Engineer: The target is a MarR-family DNA-binding transcriptional regulator from Rhodobacterales. Its site combines helices with a pair of strands and neighbouring loops, and the binder is an 87-residue minibinder.

Target sequence: MTSSSPTQTSASSETEARFELETFLPFLLNKAAEATSQAFQPAYREGYGLSRIQWRVLAITGRYGAITARDICAIAHEEKSKVSRAVSTLTEAGHLTKTLGETDKRTEVLALTENGTALFEALGQSALQFDRDLKAALTPEKEAQFRALLSDLEAALAARAGRQDS

Starting binder: SKEEEDLKLLWAWLEFMRAVKDGDDEAAEKSFDELMKRLEKNGNPSYVDESLAALFFALKMQGDRYEKYLEALKEFYREFKRRHHHH

A model of the two together, with the target as the first chain:
Amino acid sequence: MTSSSPTQTSASSETEARFELETFLPFLLNKAAEATSQAFQPAYREGYGLSRIQWRVLAITGRYGAITARDICAIAHEEKSKVSRAVSTLTEAGHLTKTLGETDKRTEVLALTENGTALFEALGQSALQFDRDLKAALTPEKEAQFRALLSDLEAALAARAGRQDS
Amino acid sequence: SKEEEDLKLLWAWLEFMRAVKDGDDEAAEKSFDELMKRLEKNGNPSYVDESLAALFFALKMQGDRYEKYLEALKEFYREFKRRHHHH
Repeated sequence: MTSSSPTQTSASSETEARFELETFLPFLLNKAAEATSQAFQPAYREGYGLSRIQWRVLAITGRYGAITARDICAIAHEEKSKVSRAVSTLTEAGHLTKTLGETDKRTEVLALTENGTALFEALGQSALQFDRDLKAALTPEKEAQFRALLSDLEAALAARAGRQDS
Repeated sequence: SKEEEDLKLLWAWLEFMRAVKDGDDEAAEKSFDELMKRLEKNGNPSYVDESLAALFFALKMQGDRYEKYLEALKEFYREFKRRHHHH
């Protein structure tokens, strides 16, 4: 064992797994998400004076055309109070409208104004450039593989949740 | 679970609206079938009502290209409201 395995650690590792936070996939994903988020932050903060939550509200609303604050909270995993304040700020700045729904007058539907749409499109171009930069840094092949694995992970977790629901 | 059913409706809704916004008619048709199934299955009336409010508004912003979906959703809503207007 001295020439190929200098310690009993190798045998112990094979029989008794230890929790190591730094390799725990949820922890790694969170670190990567934070790093990419911080790298993109200058585009909206320095360029337009938007906070991260304001950028996310703008992006989600612009992507889907209309949405409610409830759904933004679910998509972005944000607290209602933070989303509500961001919506109010974006509305006062002229980027969002709040309209009572035709089906339920108590439901406030959020949508972008013309000014908000222009802002969303400008930031969208910055986001596309950011993605191109990441593709170049990771190589196109690795970046494509990474996206496919993220999609596969989400599908696998959704399938597990569906089986537990029955 | 109730929360899982709501999330399934949300993601069906988002996939449909993504396809509509992108002008991907094949994806819109396929995702609309899933959206209708999730609307029918969801047992949370307030969640369904809020989802329809956003869908109606979003589809009206797209003009006439997606009118058949808007009309189908309006028909669903009339029947949905009939079943739930007593409370």

Analyst: All the structures and binding effects here are computed, not measured. Each variant is compared with the baseline, the best design so far.

Engineer: Binder A53, in helix 3, rests against target T107. Is A53D likely to gain or lose affinity?

Analyst: It is predicted to gain a great deal, and becomes the baseline. The aspartate hydrogen-bonds to the target backbone at E102, T103 and D104, and to the T103 side chain, while binder E50 picks up target T68. The carboxylate probably anchors the loop through its backbone NH groups.

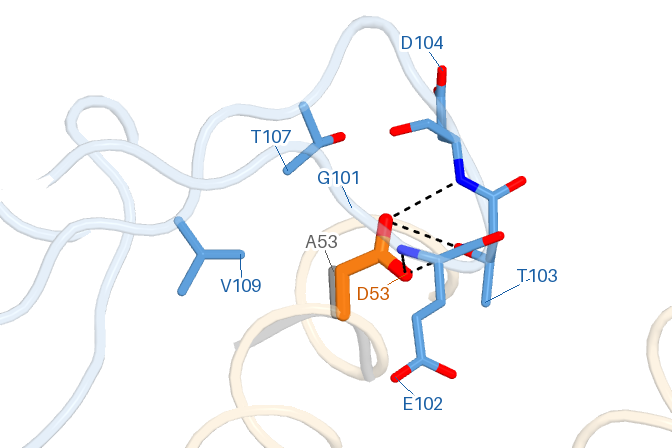
A53D beside target G101 to D104, with the old side chain gray, the new one orange and target residues blue. Only one of the repeated predictions is pictured each time, with dashes for its possible hydrogen bonds; a bond that most other predictions lack is treated as absent in the text.

Engineer: Imagine D53E, F57R and K74E together. Binder D53 holds that loop, F57 lies against target A66, T99, V109 and A111, and binder K74 has no stable contact. How does affinity compare?

Analyst: Predicted affinity is lower. E53 keeps the loop hydrogen bonds, while R57 hydrogen-bonds to target T99 but leaves A111. Charge may suit that largely nonpolar patch poorly, though the substitutions aren't separated.

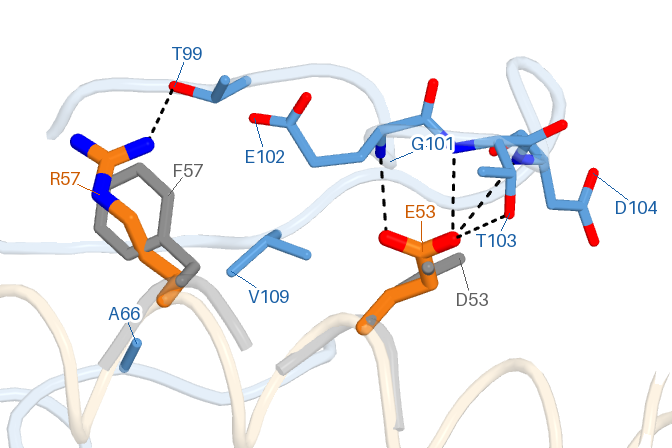
D53E and F57R with target A66, T99, T103 and V109.

Engineer: Is combining K8Y, L14F and Y47D deleterious? Binder K8 has no regular partner, L14 touches target Y64 and I75, and binder Y47 meets target R70.

Analyst: Yes, severely, by prediction. Y8 reaches target A158 and F14 adds target D71, but D47 only grazes target R70 and loses the backbone hydrogen bond. Losing the tyrosine's packing may outweigh the additions.

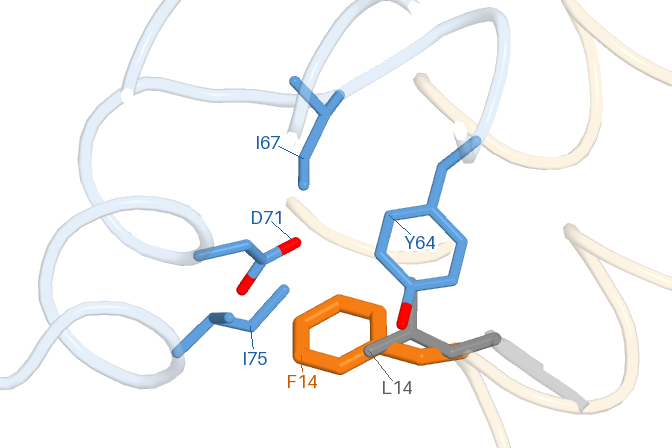
L14F among target Y64, I67, D71 and I75.

Engineer: Is the binder improved by S46E, Y47E and D53H? S46 brushes target R70, Y47 leans on it, and D53 grips the target loop.

Analyst: It appears not; predicted binding is far worse. No reliable pose emerges. Removing the loop-binding carboxylate and the tyrosine could each contribute.

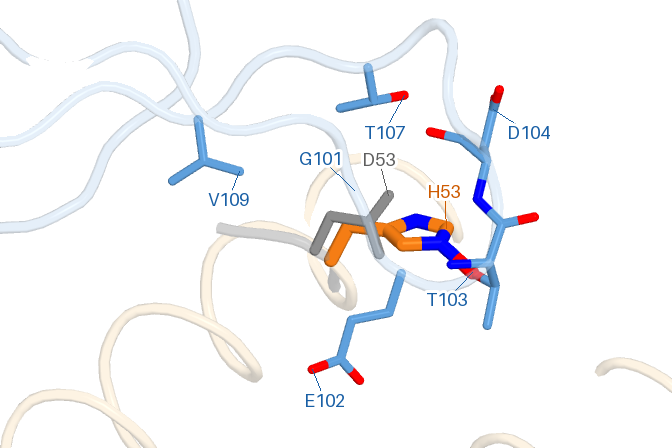
D53H with target G101 to D104, T107 and V109.

Engineer: Binder E50 forms a salt bridge with target R70, hydrogen-bonds to T68 and touches T107. Will E50H let the binder engage more strongly?

Analyst: No, less strongly, as modelled. Histidine keeps only the packing against target R70, and binder S51 loses its hydrogen bond there too. A mostly neutral ring probably cannot replace the carboxylate.

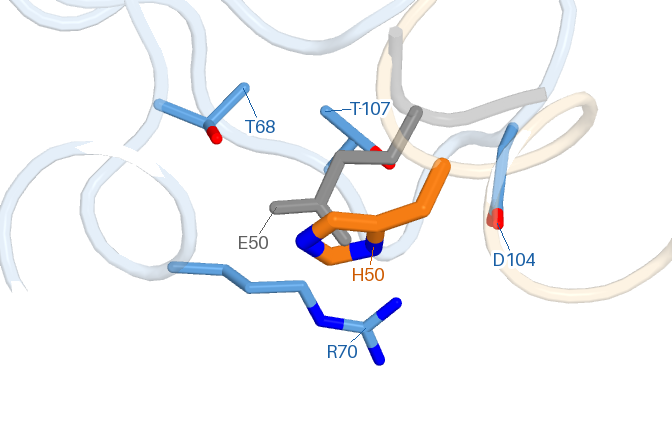
E50H near target T68, R70, D104 and T107.

Engineer: Does a variant with L14F, M17E and S51A bind less or more avidly? L14 and M17 both touch target Y64, and S51 hydrogen-bonds to target R70.

Analyst: Far less avidly, the prediction says. Its placement is uncertain, so I can only suggest that added bulk and charge disturb the packing around target Y64.

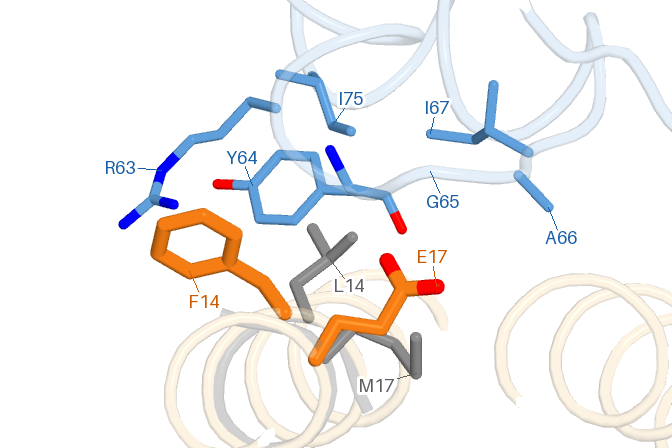
L14F and M17E overlaid on the baseline pose, near target Y64, A66 and I75.

Engineer: Assess R18W, E50D and A54L together. R18 lies against target R63, E50 links target T68 and R70, and A54 skims target A66, I67 and V109.

Analyst: A large loss of affinity is expected, with no dependable pose. Leucine might crowd the interface, or aspartate fall short, but neither is isolated here.

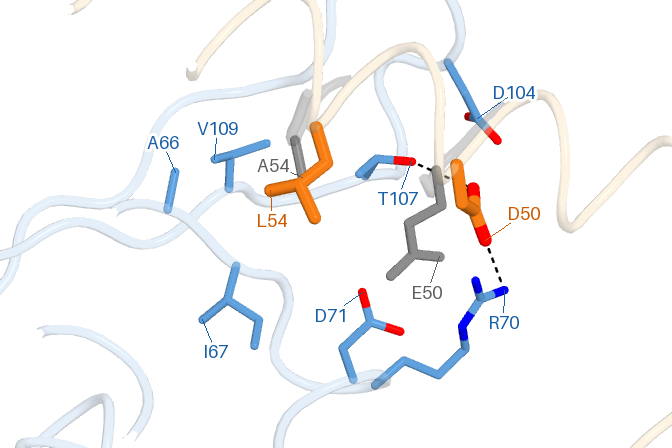
E50D and A54L with target A66, I67, R70 and V109.

Engineer: Binder K21 rests on target R63 and Y64. How would a version differing only by K21R compare?

Analyst: Predicted affinity is roughly unchanged, so lysine stays. Arginine hydrogen-bonds to the target backbone at G62 and R63 and touches Y64 and G65, but these contacts bring no evident benefit.

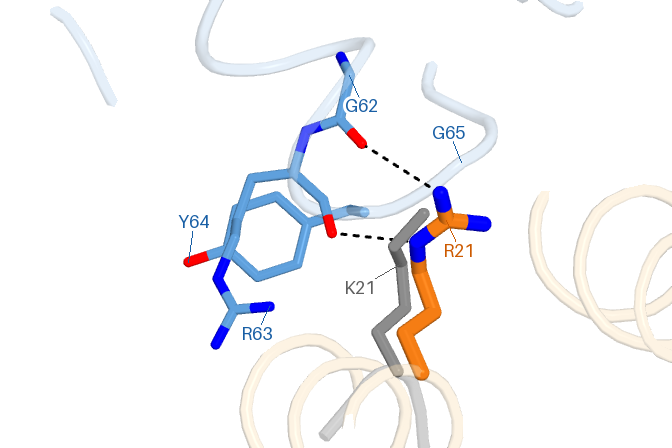
K21R beside target G62, R63, Y64 and G65.

Engineer: Are M17N, F56I and K81R jointly deleterious? M17 touches target Y64, F56 grazes target E102 and T103, and K81 makes no lasting contact.

Analyst: Yes, computed binding falls sharply. N17 trades the Y64 packing for a hydrogen bond to the backbone of target A66, while I56 and R81 show no contact changes. That hardly explains so large a drop.

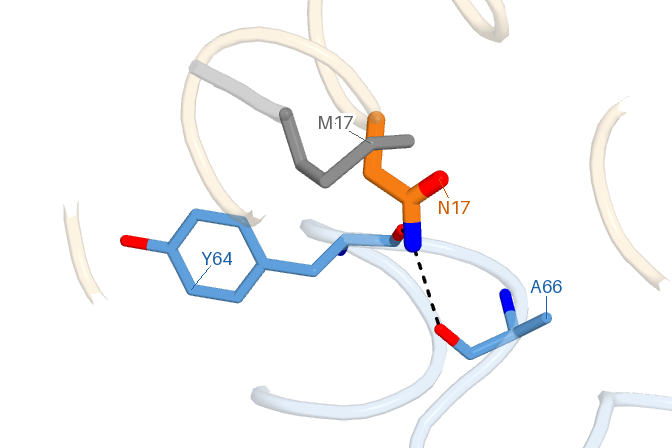
M17N with target Y64 and A66.

Engineer: Do K21E, E50S and D53R improve the binder? The original residues contact target R63 and Y64, T68 and R70, and the T103 loop, respectively.

Analyst: Apparently not; modelled binding worsens greatly, and no trustworthy pose remains. Both helix 3 carboxylates are gone, and arginine seems ill suited to facing backbone NH groups.

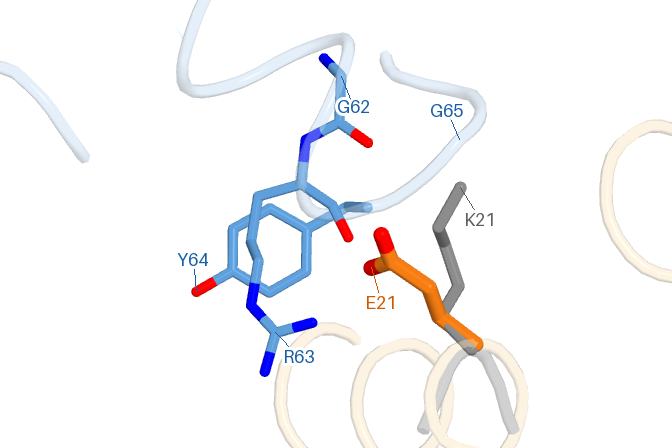
K21E overlaid on the baseline pose, beside target G62 to G65.

Engineer: Binder E4 sits near target D165, another negative charge. Will E4L strengthen engagement?

Analyst: No, it is predicted to weaken it. Leucine makes only glancing contact with target G162 and D165. Removing a repulsion would ordinarily help, so the contacts leave this unexplained.

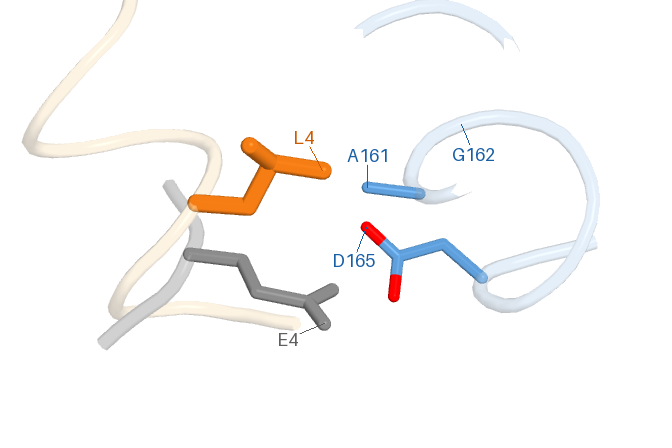
E4L near target A161, G162 and D165.

Engineer: With R18I, K21W and E50S, is binding less or more avid? R18 and K21 touch target R63, and E50 pairs with target R70.

Analyst: Much less avid in the prediction, without a credible pose. Serine cannot keep the salt bridge, although the helix 1 substitutions may also cost something.

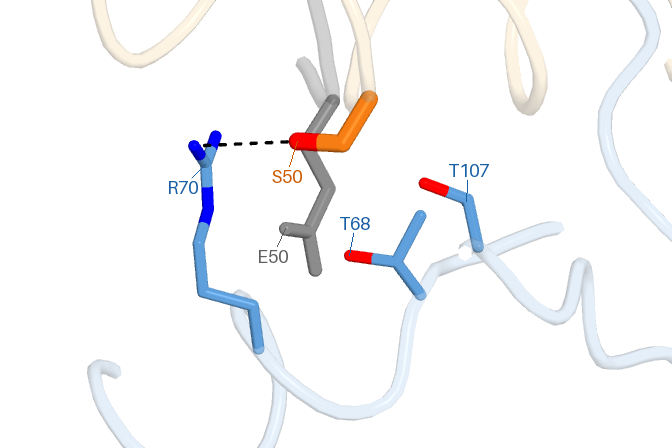
E50S with target T68, R70 and T107.

Engineer: Take E50D alone, shortening the side chain that reaches target T68, R70 and T107. Is a gain or a loss likely?

Analyst: A large loss is predicted. Aspartate keeps the salt bridge to target R70 and hydrogen-bonds to T107, but loses T68 and sits near the negative D104. I infer that reach matters as well as charge.

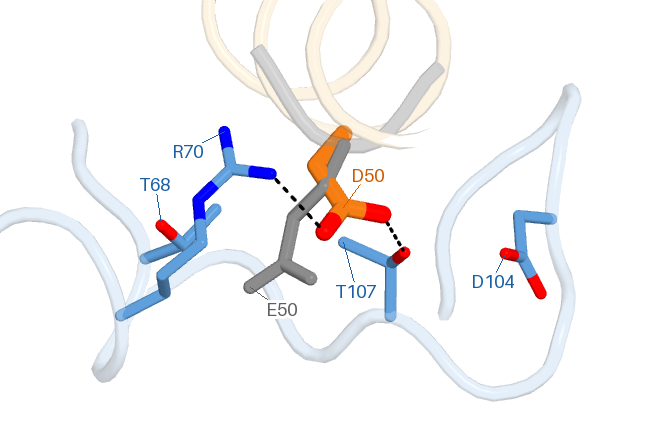
E50D among target T68, R70, D104 and T107.

Engineer: Suppose the only difference is L14D, where leucine nestles against target Y64 and I75. How does affinity compare?

Analyst: Computed affinity is far lower, and the binder has no well-defined placement. Burying a charge against those hydrophobic side chains is probably costly.

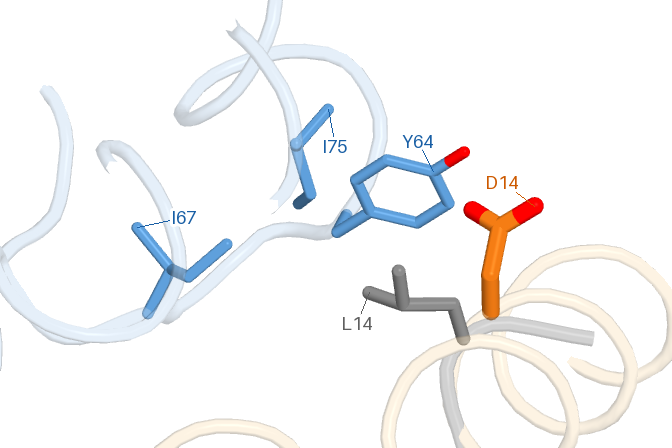
L14D overlaid on the baseline pose, near target Y64, I67 and I75.

Engineer: Is the set M17V, K21E and E50K deleterious? M17 and K21 contact target Y64, and E50 holds target T68 and R70.

Analyst: Yes, strongly so in the prediction, with the pose unresolved. K50 would plausibly repel target R70, though its share of the loss is unknown.

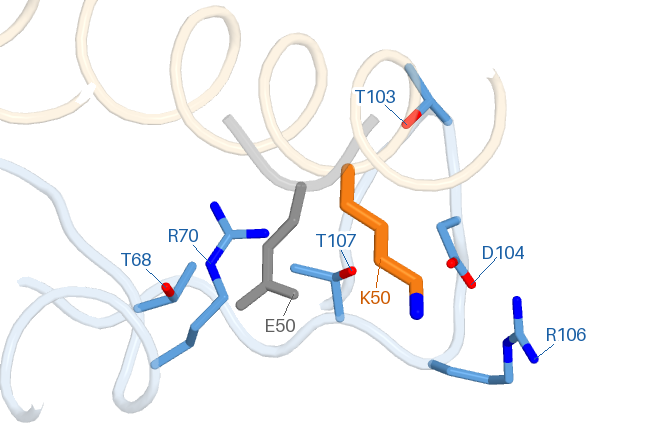
E50K overlaid on the baseline pose, near target T68, R70, D104 and R106.

Engineer: Is the binder improved by M17Q, D49L and M61Q? M17 touches target Y64, D49 has a backbone hydrogen bond to target T103, and M61 has no consistent partner.

Analyst: It appears so; predicted binding improves, and all three join A53D in the baseline. Q17 hydrogen-bonds to the backbone of target Y64 and A66. L49 keeps its hydrogen bond and adds packing against target T103, while Q61 stays unengaged. Target R70 gains a salt bridge with binder D6, but loses binder E50's packing and S51's hydrogen bond. Q17 and L49 are plausible contributors, though neither is tested alone.

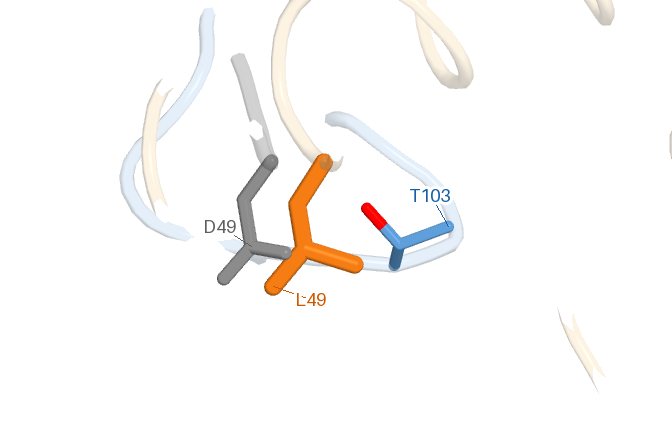
D49L beside target T103.

Engineer: Binder H86, in the tail, has no persistent target contact. Will H86G let the binder engage more strongly?

Analyst: No, about as strongly by prediction, so histidine stays. Glycine also finds no partner, which probably explains the indifference.

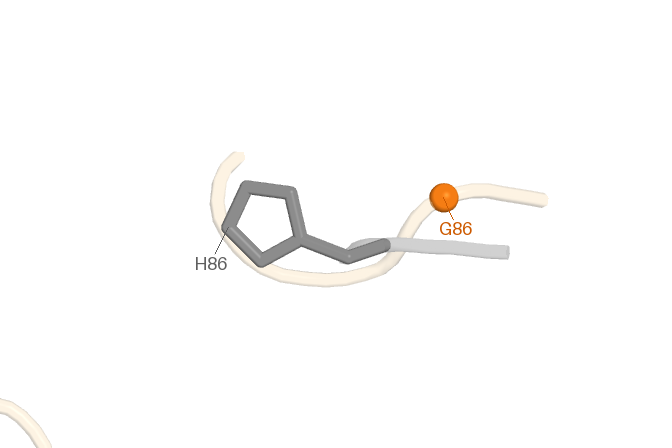
H86G, with no target residue close enough to draw.

Engineer: Binder D53 still hydrogen-bonds to target E102, T103 and D104. Does D53E alone bind less or more avidly than the baseline?

Analyst: Less avidly, as computed. Glutamate keeps those hydrogen bonds, but binder L49 loses its hold on target T103, and binder F56 leaves target E102. The longer side chain may hold the loop away from these neighbours.

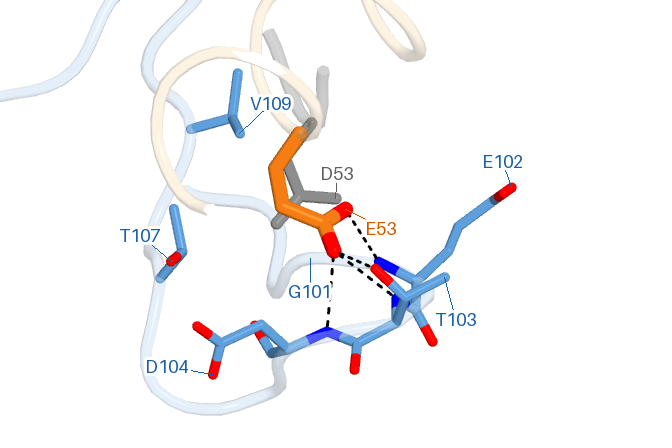
D53E with target G101 to D104, T107 and V109.

Engineer: Which design is best overall?

Analyst: The one carrying M17Q, D49L, A53D and M61Q. It is predicted to bind far better than the start, with a confidently modelled interface.

Final binder: SKEEEDLKLLWAWLEFQRAVKDGDDEAAEKSFDELMKRLEKNGNPSYVLESLDALFFALKQQGDRYEKYLEALKEFYREFKRRHHHH

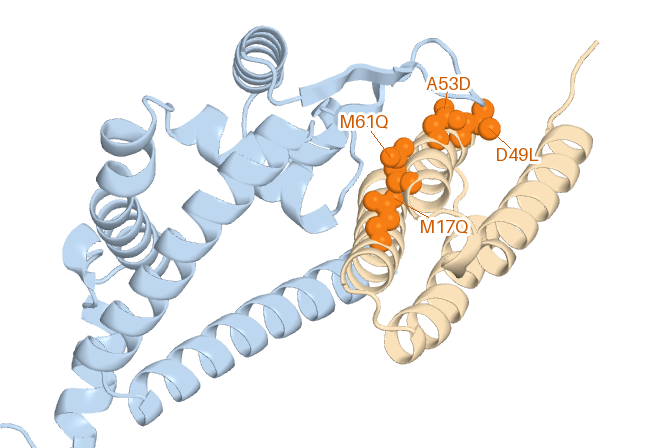
The final complex, with the target pale blue, the binder pale orange and the side chains that differ from the start as orange spheres.

Engineer: What does this target want from a binder?

Analyst: The predictions favor precisely sized carboxylates on helix 3. Aspartate at binder position 53 fits the target's E102 to D104 loop, while glutamate at binder position 50 reaches target T68 and R70. Exchanging either acid for the other lowers predicted affinity, even with key polar contacts intact.

Around these, they favor keeping nonpolar and aromatic packing: binder L14 against target Y64 and I75, binder Y47 against target R70 and D71, and binder F57 against target A66, T99, V109 and A111. Binder Q17 supplies hydrogen bonds to the target backbone, and binder L49 covers target T103. Support for Y47, F57, Q17 and L49 comes only from combined substitutions, so it is less certain.

The predictions argue against a negative charge at binder position 14 and against replacing or resizing the acids at 50 and 53. They also caution against assuming that an added hydrogen bond or a removed repulsion must help, since neither K21R nor E4L does.